# Shaping a minibinder for a bacterial LUD domain-containing protein

The starting design is a 92-residue minibinder that rests its first and third helices against a bacterial LUD domain-containing protein.

Target sequence: MKEKILADFHRKRAGRVIENMKRRNIDGAYFPDRRGAISHICGLIPAGSTVGLGGSVTIVESGLVDALRGLDAKLLDRYKDGVSPEEVFEMRRRGMTADVFIASCNAISYDGRLVNQDGLGNRVGGIIFGPEKVILMAGMNKLVPTVEDGARRIKEYVAPLNSVRFGADTPCARTGFCDDAACFPPSRICNQLTIIEASAAPGRITVVLVGEELGF

Starting binder: PLSRRERLREQARALKREAMHAMRAQRGGGGDDPLEVKRSYRASNSSSKSRRENADIDFWIWFYLRQAARLLREIGADDSDEDYAQIERLLS

Predicted complex (target, then binder):
């Protein structure tokens, strides 16, 4: 009963957000579970494409990377065994000119704007410009009322949790709470905040919403 | 006030400390000796599963050390410079 109510709730919310994104030239799709979403994403990738990855817990833990490895595609797979950090860095750079760039999204406002926070910058960079096609996978836990709420969710929850996971020497990794005024390089990993309000290229960005919680 | 050369060296040392902190946070241990900290981290990160789980951490450790090395090269450091030599050993 709870699961059926939640599924219906997610479908309704996703429908409205997808309509709003469409007005902004951002395509959207909704799937009740990750298996359908991953199958759909794989179907959007032309054979022989170079595929770049904007890393996140979402794309690794969902099984998406594993599915991408099965495609007739040139995957810049920084997660495979034996890849050195130097190779990872070059793959991150090459990803900025990939045919398809795949990443997560930190927050999506009800009115269809995309909010992302990054440390190195290659994930938000690839979403903003370079790759011909961008596919974002996001759980329904990423929906927020406003872009301001998205930024707050990131600083209050997502970034501190990632900093704890990473073992960063930051206030939030030590206490669980952001203290932005005291957080600076080299330890700081919240270095770019981006808000995408629309796309100049219709269909360049596709957001695939999943009726599950994915990532943080 | 620190000269540019002194400031860049301190920035490089701060980046090295950040890499060391990340390694220690993963239960690497090794006290204050950077090479022992690296050895302990590598031992704790030896399985295929650990390496996949720590891939982002490994990258950032490398990135910090690479930036530290770059700053030291900018002030003319080579293999005879003790800071630079230690950074290069950590990268290897």
């Amino acid at each position: 009963m709870k699961e059926k109510i939640l599924a219906d709730f997610h479908r309704k919310r996703a429908g409205r957000v997808i309509e709003n994104m469409k007005r902004r030239n951002i395509d959207g799709a909704y799937f009740p579970d990750r298996r359908g979403a991953i199958s759909h994403i794989c179907g959007l990738i032309p054979a022989g494409s170079t595929v770049g990855l904007g890393g996140s817990v979402t794309i690794v833990e969902s099984g998406l990377v594993d599915a991408l490895r099965g495609l007739d595609a040139k995957l810049l797979d920084r997660y495979k065994d034996g890849v050195s950090p130097e190779e990872v860095f070059e793959m991150r750079r090459r990803g900025m000119t990939a045919d398809v760039f795949i990443a997560s999204c930190n927050a999506i406002s009800y009115d269809g704007r995309l909010v992302n926070q990054d440390g190195l910058g290659n994930r938000v960079g690839g979403i903003i410009f370079g790759p011909e096609k961008v596919i974002l996978m996001a759980g329904m836990n990423k929906l927020v009322p406003t872009v301001e709420d998205g930024a707050r969710r990131i600083k209050e929850y997502v970034a501190p949790l990632n900093s704890v996971r990473f073992g960063a020497d930051t206030p939030c990794a030590r206490t669980g709470f952001c203290d932005d005024a005291a957080c600076f390089p080299p330890s700081r990993i919240c270095n770019q905040l981006t808000i995408i309000e629309a796309s100049a290229a219709p269909g360049r960005i596709t957001v695939v919403l999943v009726g599950e919680e994915l990532g943080f | 006030p620190l000269s540019r050369r002194e400031r860049l060296r301190e920035q490089a040392r701060a980046l090295k400390r950040e890499a060391m902190h990340a390694m220690r946070a993963q239960r690497g241990g090794g006290g204050d000796d950077p090479l022992e900290v690296k050895r302990s981290y590598r031992a704790s990160n030896s399985s295929s599963k650990s390496r996949r789980e720590n891939a982002d951490i490994d990258f950032w450790i490398w990135f910090y050390l690479r930036q530290a090395a770059r700053l030291l090269r900018e002030i003319g450091a080579d293999d005879s410079d003790e800071d630079y030599a230690q950074i290069e050993r950590l990268l290897s």

Binder helix 1 lies along target loops carrying Phe166, Gly167, Asp169 and Pro186. Helix 3 presents aromatic side chains to target Phe89, Leu120 and Phe166, and its Asp56 forms a salt bridge with target Arg92.

All structures and outcomes here are model predictions, so experiments might disagree. Each mutant is made from, and compared with, the best binder so far, called the incumbent.

## Mutant 1

How does p.Phe59Ser with p.Trp60Phe compare with the incumbent?

It is predicted to underperform. Binder Phe59 nestles among target Val88, Phe89, Arg92 and Leu120, whereas serine keeps only Arg92, hydrogen-bonding to it. Phe60 retains target Phe166 and reaches Ile189 but loses Gly119 and Leu120. Reduced hydrophobic coverage is a likely cost.

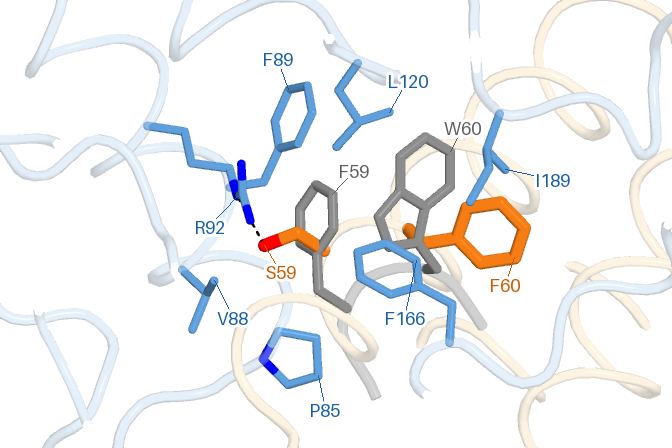
p.Phe59Ser and p.Trp60Phe near target Phe89, Leu120 and Phe166, with old side chains gray, new ones orange and target residues blue. Each close-up shows one of several predicted models, with close polar atoms joined by dashes; some don't hold up in repeat predictions, and the text doesn't count them.

## Mutant 2

True or false: does p.Ala14Pro with p.Ala25Met loosen binding?

False; predicted binding is roughly equal. In helix 1, Pro14 meets target Pro186 more fully than alanine does, while Met25 touches the same target Gly167, finding no new partner for its extra length.

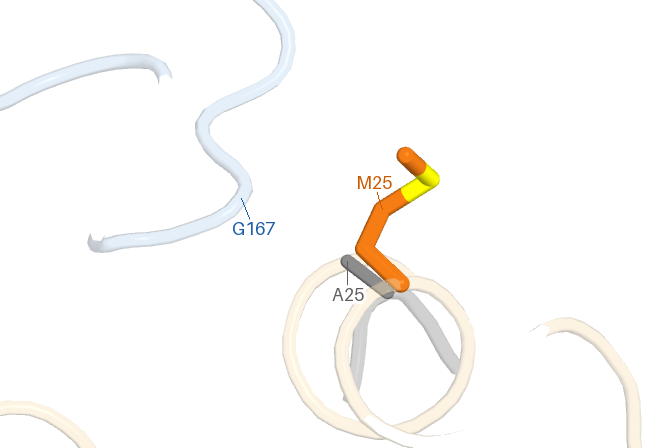
p.Ala25Met beside target Gly167.

## Mutant 3

Do p.Asp58Glu and p.Tyr64Phe make the association less stable?

No, modelled stability is about the same. Binder position 58 loses only a glancing contact with target Pro85. Removing the Tyr64 hydroxyl ends a hydrogen bond to the backbone of target Pro186, which apparently contributes little here.

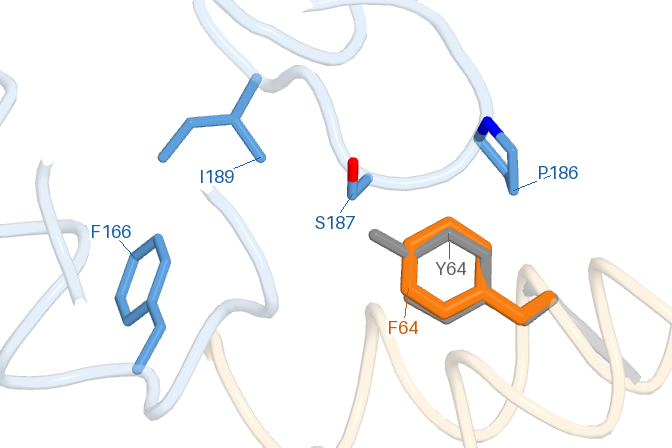
p.Tyr64Phe near target Pro186 and Ser187.

## Mutant 4

With p.Phe63Trp and p.Tyr64Arg, is binding increased, decreased or unchanged?

Predicted binding increases, and both mutations carry forward. Trp63 still leans on target Leu120, and Arg64 keeps the hydrogen bond to the target's Pro186 backbone. Binder Ile57 also reaches target Arg165. A broader ring or a flexible hydrogen-bond donor may help, but their effects cannot be separated.

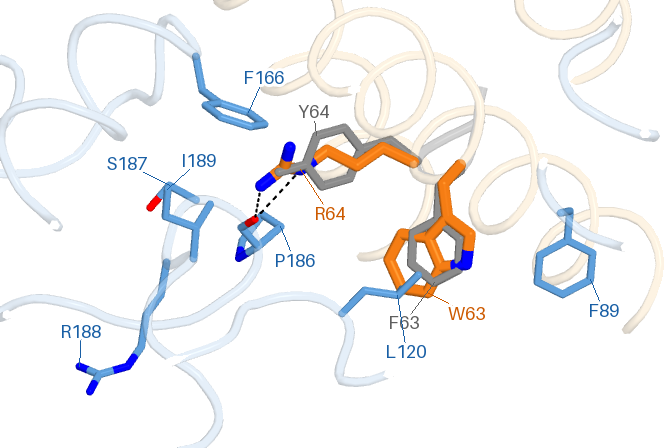
p.Tyr64Arg and p.Phe63Trp near target Pro186 and Leu120.

## Mutant 5

How does the combination of p.Ala43Pro, p.Trp63Phe and p.Arg64Tyr measure up?

It is expected to underperform the incumbent by a wide margin. The restored Phe63 and Tyr64 still reach target Leu120 and Pro186, but binder Glu18, Gln26 and Ser48 lose hydrogen bonds to the target. Position 43 stays off the interface, though proline could distort helix 2 and compound the reversal of the previous gain.

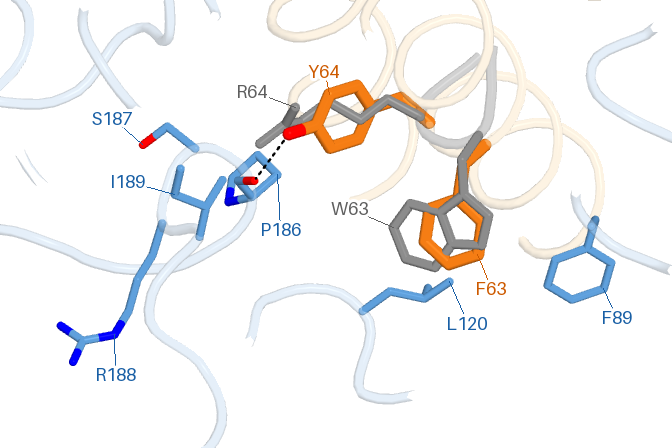
p.Arg64Tyr and p.Trp63Phe near target Pro186, Phe89 and Leu120.

## Mutant 6

True or false: does a mutant with p.Leu15Tyr, p.Ile57Ala and p.Trp60Leu bind less tightly?

False; it is predicted to bind more tightly and becomes the incumbent. Tyr15 inherits the contact with target Pro186. Ala57 and Leu60 both keep target Phe166, and Leu60 keeps Leu120, while contacts with target Arg165 and Gly119 go. Smaller side chains may seat helix 3 more comfortably, though the contacts show no clear cause.

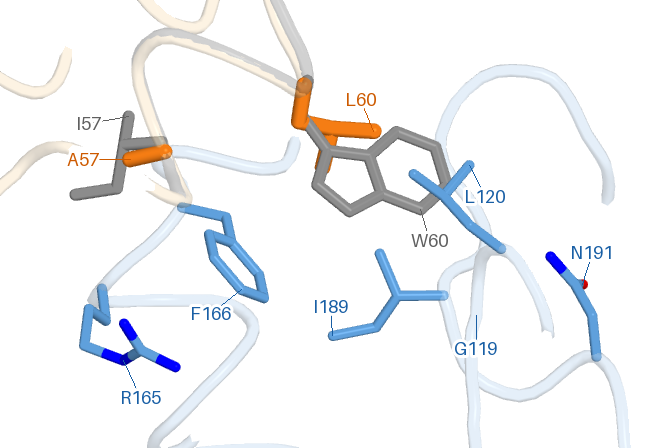
p.Trp60Leu and p.Ile57Ala near target Leu120, Arg165 and Phe166.

## Mutant 7

Do p.Arg52Met, p.Trp63Phe and p.Arg64Lys destabilize the complex?

No, computed stability hardly changes. Met52 settles against target Val60, Val65 and Tyr79, where arginine only skims the surface, and Phe63 keeps target Leu120. Lys64 gives up arginine's backbone hydrogen bonds to target Pro186 and Ser187. Gains and losses may cancel.

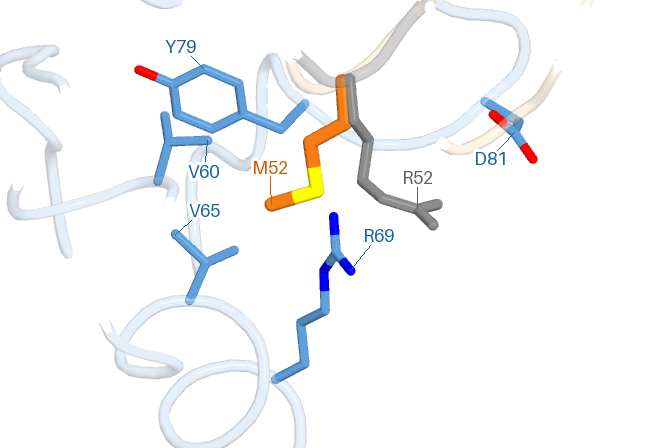
p.Arg52Met near target Val60, Val65 and Tyr79.

## Mutant 8

Do p.Arg52Gln, p.Asp56Thr and p.Phe59Met raise binding, lower it or leave it unchanged?

They lower it in the prediction. Gln52 rests on target Tyr79, and Met59 keeps phenylalanine's partners. Neutral Thr56 touches target Phe166 but forfeits aspartate's salt bridges to Arg78 and Arg92 and its hydrogen bond to Tyr79. Lost charge pairing is a plausible cause, as is the missing ring.

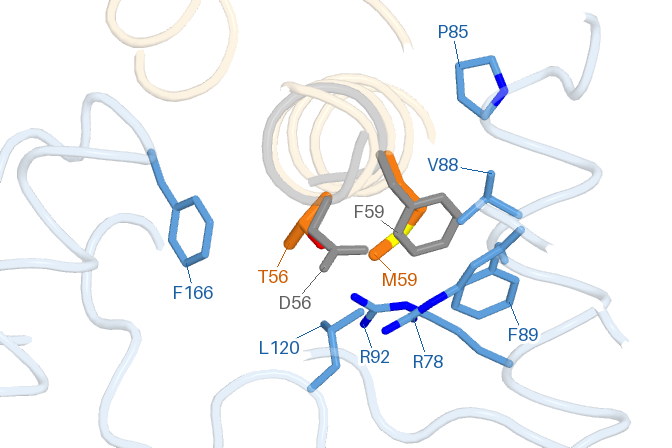
p.Phe59Met and p.Asp56Thr near target Arg78, Phe89 and Arg92.

## Mutant 9

How do p.Glu18Val, p.Gln26Leu and p.Trp63Phe affect this binder?

The mutant probably matches the incumbent in predicted binding. Val18 drops a backbone hydrogen bond to target Asp169 but also removes a nearby like charge. Leu26 trades a hydrogen bond to the target's Phe166 backbone for nonpolar contact with Phe166 and Gly167. Phe63 again keeps target Leu120.

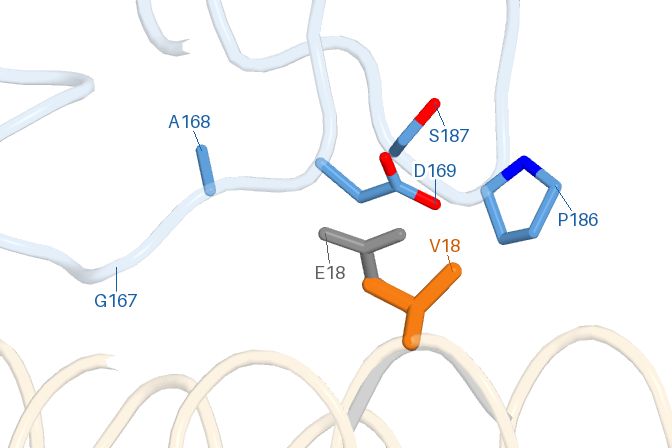
p.Glu18Val near target Asp169, Pro186 and Ser187.

## Mutant 10

True or false: do p.Ala14His, p.Tyr15Arg and p.Phe59Asp weaken binding?

True; predicted binding is far weaker. The mutant cannot be placed reliably on the target, so its contacts are unknown. In the incumbent, Ala14 and Tyr15 cover target Pro186, and Phe59 occupies a largely hydrophobic patch. Polar or charged replacements probably suit these surfaces poorly.

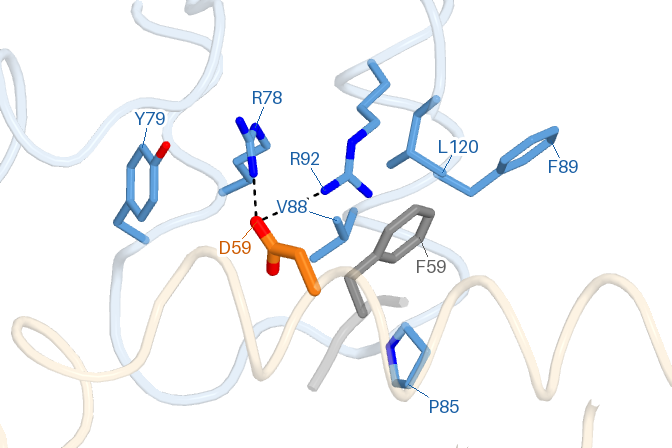
p.Phe59Asp with target Val88, Phe89, Arg92 and Leu120.

## Mutant 11

Do p.Ala22Ser and p.Gln26Leu make the association less stable?

No, it is modelled as more stable, and both mutations are kept. Where alanine only brushes the loop, Ser22 hydrogen-bonds to the backbone of target Phe166 and Gly167. Leu26 covers those residues, although the backbone hydrogen bonds from binder Gln26 and His21 disappear. Serine may take over the polar role while leucine adds packing, but neither is tested alone.

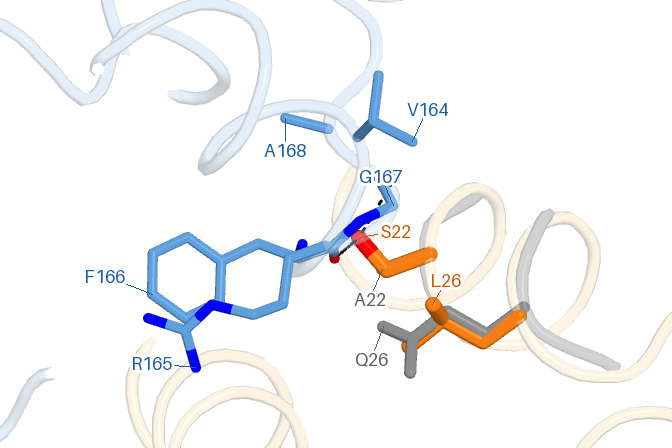
p.Gln26Leu and p.Ala22Ser beside target Phe166 and Gly167.

## Mutant 12

Is binding increased, decreased or unchanged by p.Arg42Lys and p.Ser48Pro?

It is essentially unchanged in the model. Binder position 42, in helix 2, has no lasting hold on the target with either residue. Pro48 loses serine's hydrogen bond to target Asp81, suggesting that this bond is dispensable.

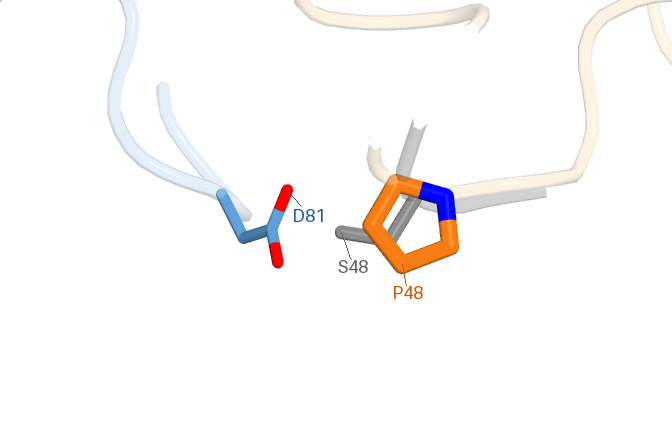
p.Ser48Pro beside target Asp81.

## Mutant 13

How does p.Ala25Val with p.Glu53Ala compare with the incumbent?

Their predicted binding is about level. Val25 touches target Gly167 as alanine and methionine do, so this site seems tolerant of size. Binder position 53 does not engage the target before or after.

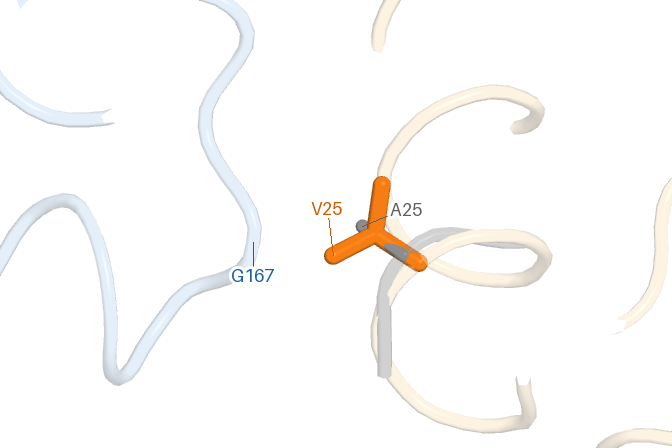
p.Ala25Val beside target Gly167.

## Mutant 14

True or false: do p.Leu26Phe and p.Phe59Leu loosen binding?

True; the mutant is predicted to bind much less tightly. Phe26 loses leucine's hold on target Phe166 and Gly167. Leu59 keeps phenylalanine's partners, but binder Asp56 parts from target Tyr79. Both sites may be sensitive to shape, since staying hydrophobic is not enough.

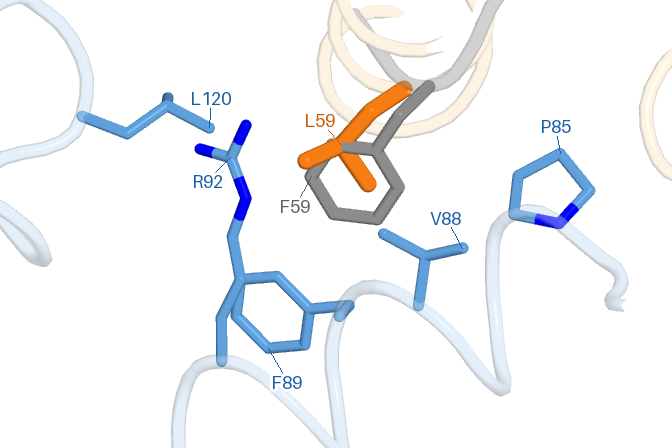
p.Phe59Leu among target Val88, Phe89, Arg92 and Leu120.

## Mutant 15

Do p.Leu26His and p.Asp56Asn destabilize the association?

Yes, sharply, according to the prediction. His26 keeps target Phe166 and hydrogen-bonds to the Arg165 backbone, but loses Gly167. Asn56 hydrogen-bonds to target Arg92, yet both salt bridges and the Tyr79 contact vanish. A neutral amide probably cannot replace a carboxylate between these arginines.

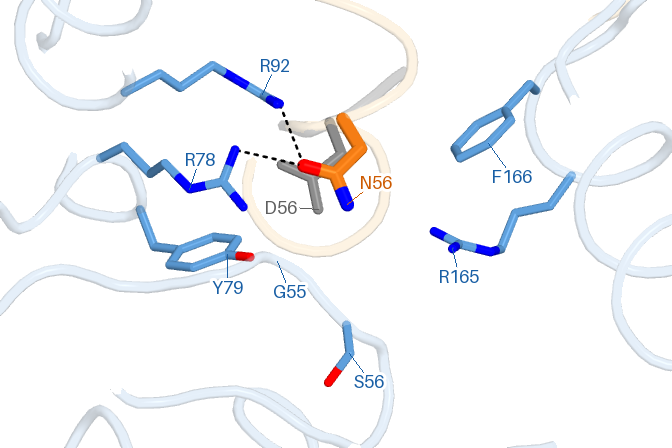
p.Asp56Asn near target Arg78, Tyr79 and Arg92.

## Mutant 16

Do p.Ser48Ala, p.Arg51Trp and p.Trp63Glu increase binding, decrease it or leave it unchanged?

Predicted binding decreases. Ala48 and Trp51 surrender a hydrogen bond and a salt bridge to target Asp81, though Trp51 bonds to the target's Lys80 backbone. Glu63 merely grazes target Phe89 and Leu120. Since position 48 tolerates proline, the other two mutations are likelier causes.

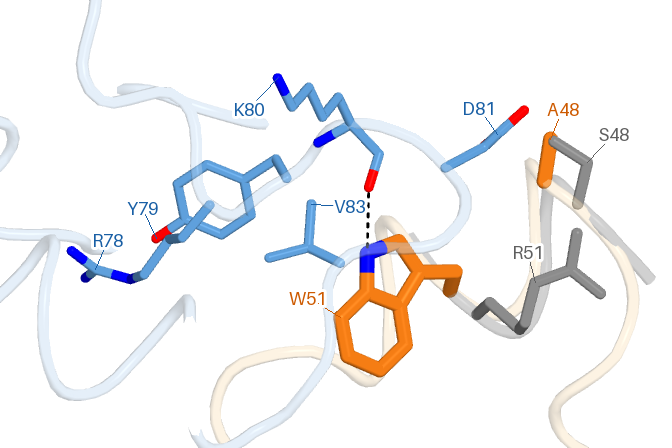
p.Arg51Trp and p.Ser48Ala near target Lys80 and Asp81.

## Mutant 17

How does p.Arg51Leu with p.Asp56Asn fare against the incumbent?

It is expected to fall far short. Leu51 cannot pair with target Asp81, and binder Ser48 loses its bond there too. Asn56 touches target Phe166 in place of Arg78, Tyr79 and Arg92. A second large drop with asparagine points to Asp56's charge, although this mutation never appears alone.

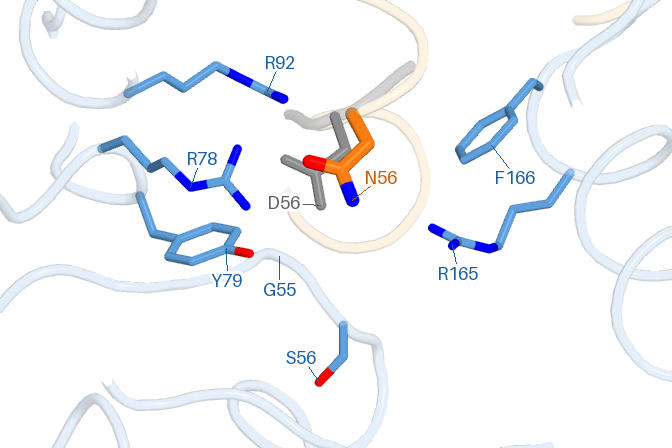
p.Asp56Asn near target Arg78, Arg92 and Phe166.

## Mutant 18

True or false: do p.Glu18Asp and p.Arg64Asn weaken binding?

True, predicted binding is weaker. Asp18 no longer reaches target Asp169, and Asn64 loses the backbone hydrogen bonds to target Pro186 and Ser187. Binder Ser22 also loses its bond to target Phe166. Mutants with Val18 or Lys64 shed similar bonds without a net penalty, so the combined loss may be what matters.

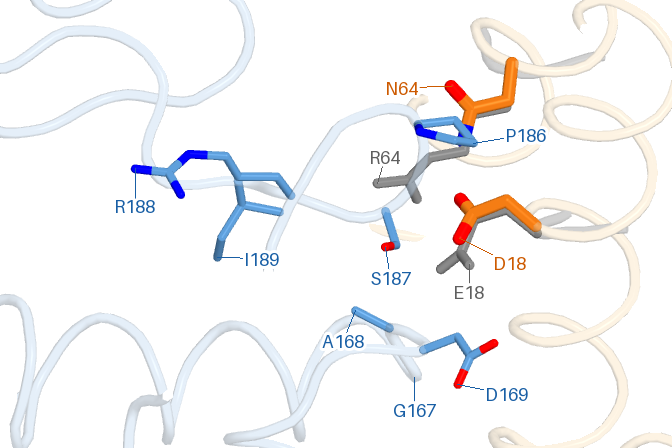
p.Glu18Asp and p.Arg64Asn near target Asp169, Pro186 and Ser187.

## What the target wants

The best design is mutant 11, predicted to bind far better than the start, with a confidently modelled interface. It carries p.Leu15Tyr, p.Ala22Ser, p.Gln26Leu, p.Ile57Ala, p.Trp60Leu, p.Phe63Trp and p.Tyr64Arg.

Final binder: PLSRRERLREQARAYKREAMHSMRALRGGGGDDPLEVKRSYRASNSSSKSRRENADADFLIWWRLRQAARLLREIGADDSDEDYAQIERLLS

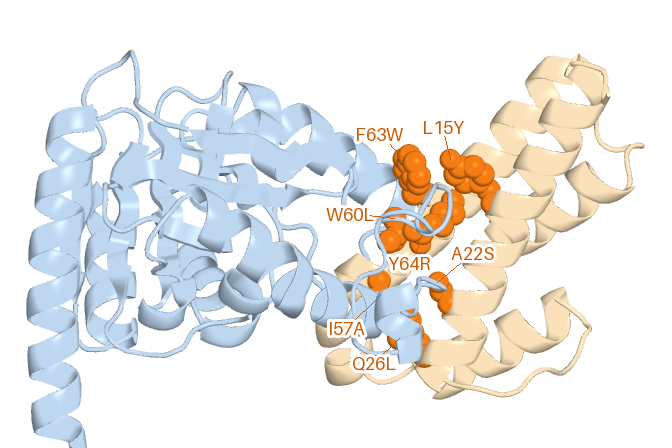
The final complex, with the target pale blue, the binder pale orange and side chains that differ from the start as orange spheres.

Because mutations come in groups, individual preferences are inferences. In helix 3, the predictions favor negatively charged Asp56 facing target Arg78 and Arg92, and positively charged Arg51 facing target Asp81. They favor Phe59 against target Val88, Phe89 and Leu120, compact Ala57 and Leu60 beside target Phe166, and tryptophan or phenylalanine at 63 over target Leu120. A long hydrogen-bond donor, Arg64, suits the target's Pro186–Ser187 backbone.

In helix 1, they favor small, polar Ser22 with aliphatic Leu26 on the target's Phe166–Gly167 stretch, and Tyr15 over target Pro186. Binder positions 25, 42, 48 and 53 appear tolerant.

The predictions argue against neutralizing binder position 51 or 56, replacing Phe59, putting a ring at 26, placing charge at 15 or 63, shortening 18 and 64 together, or introducing proline at 43.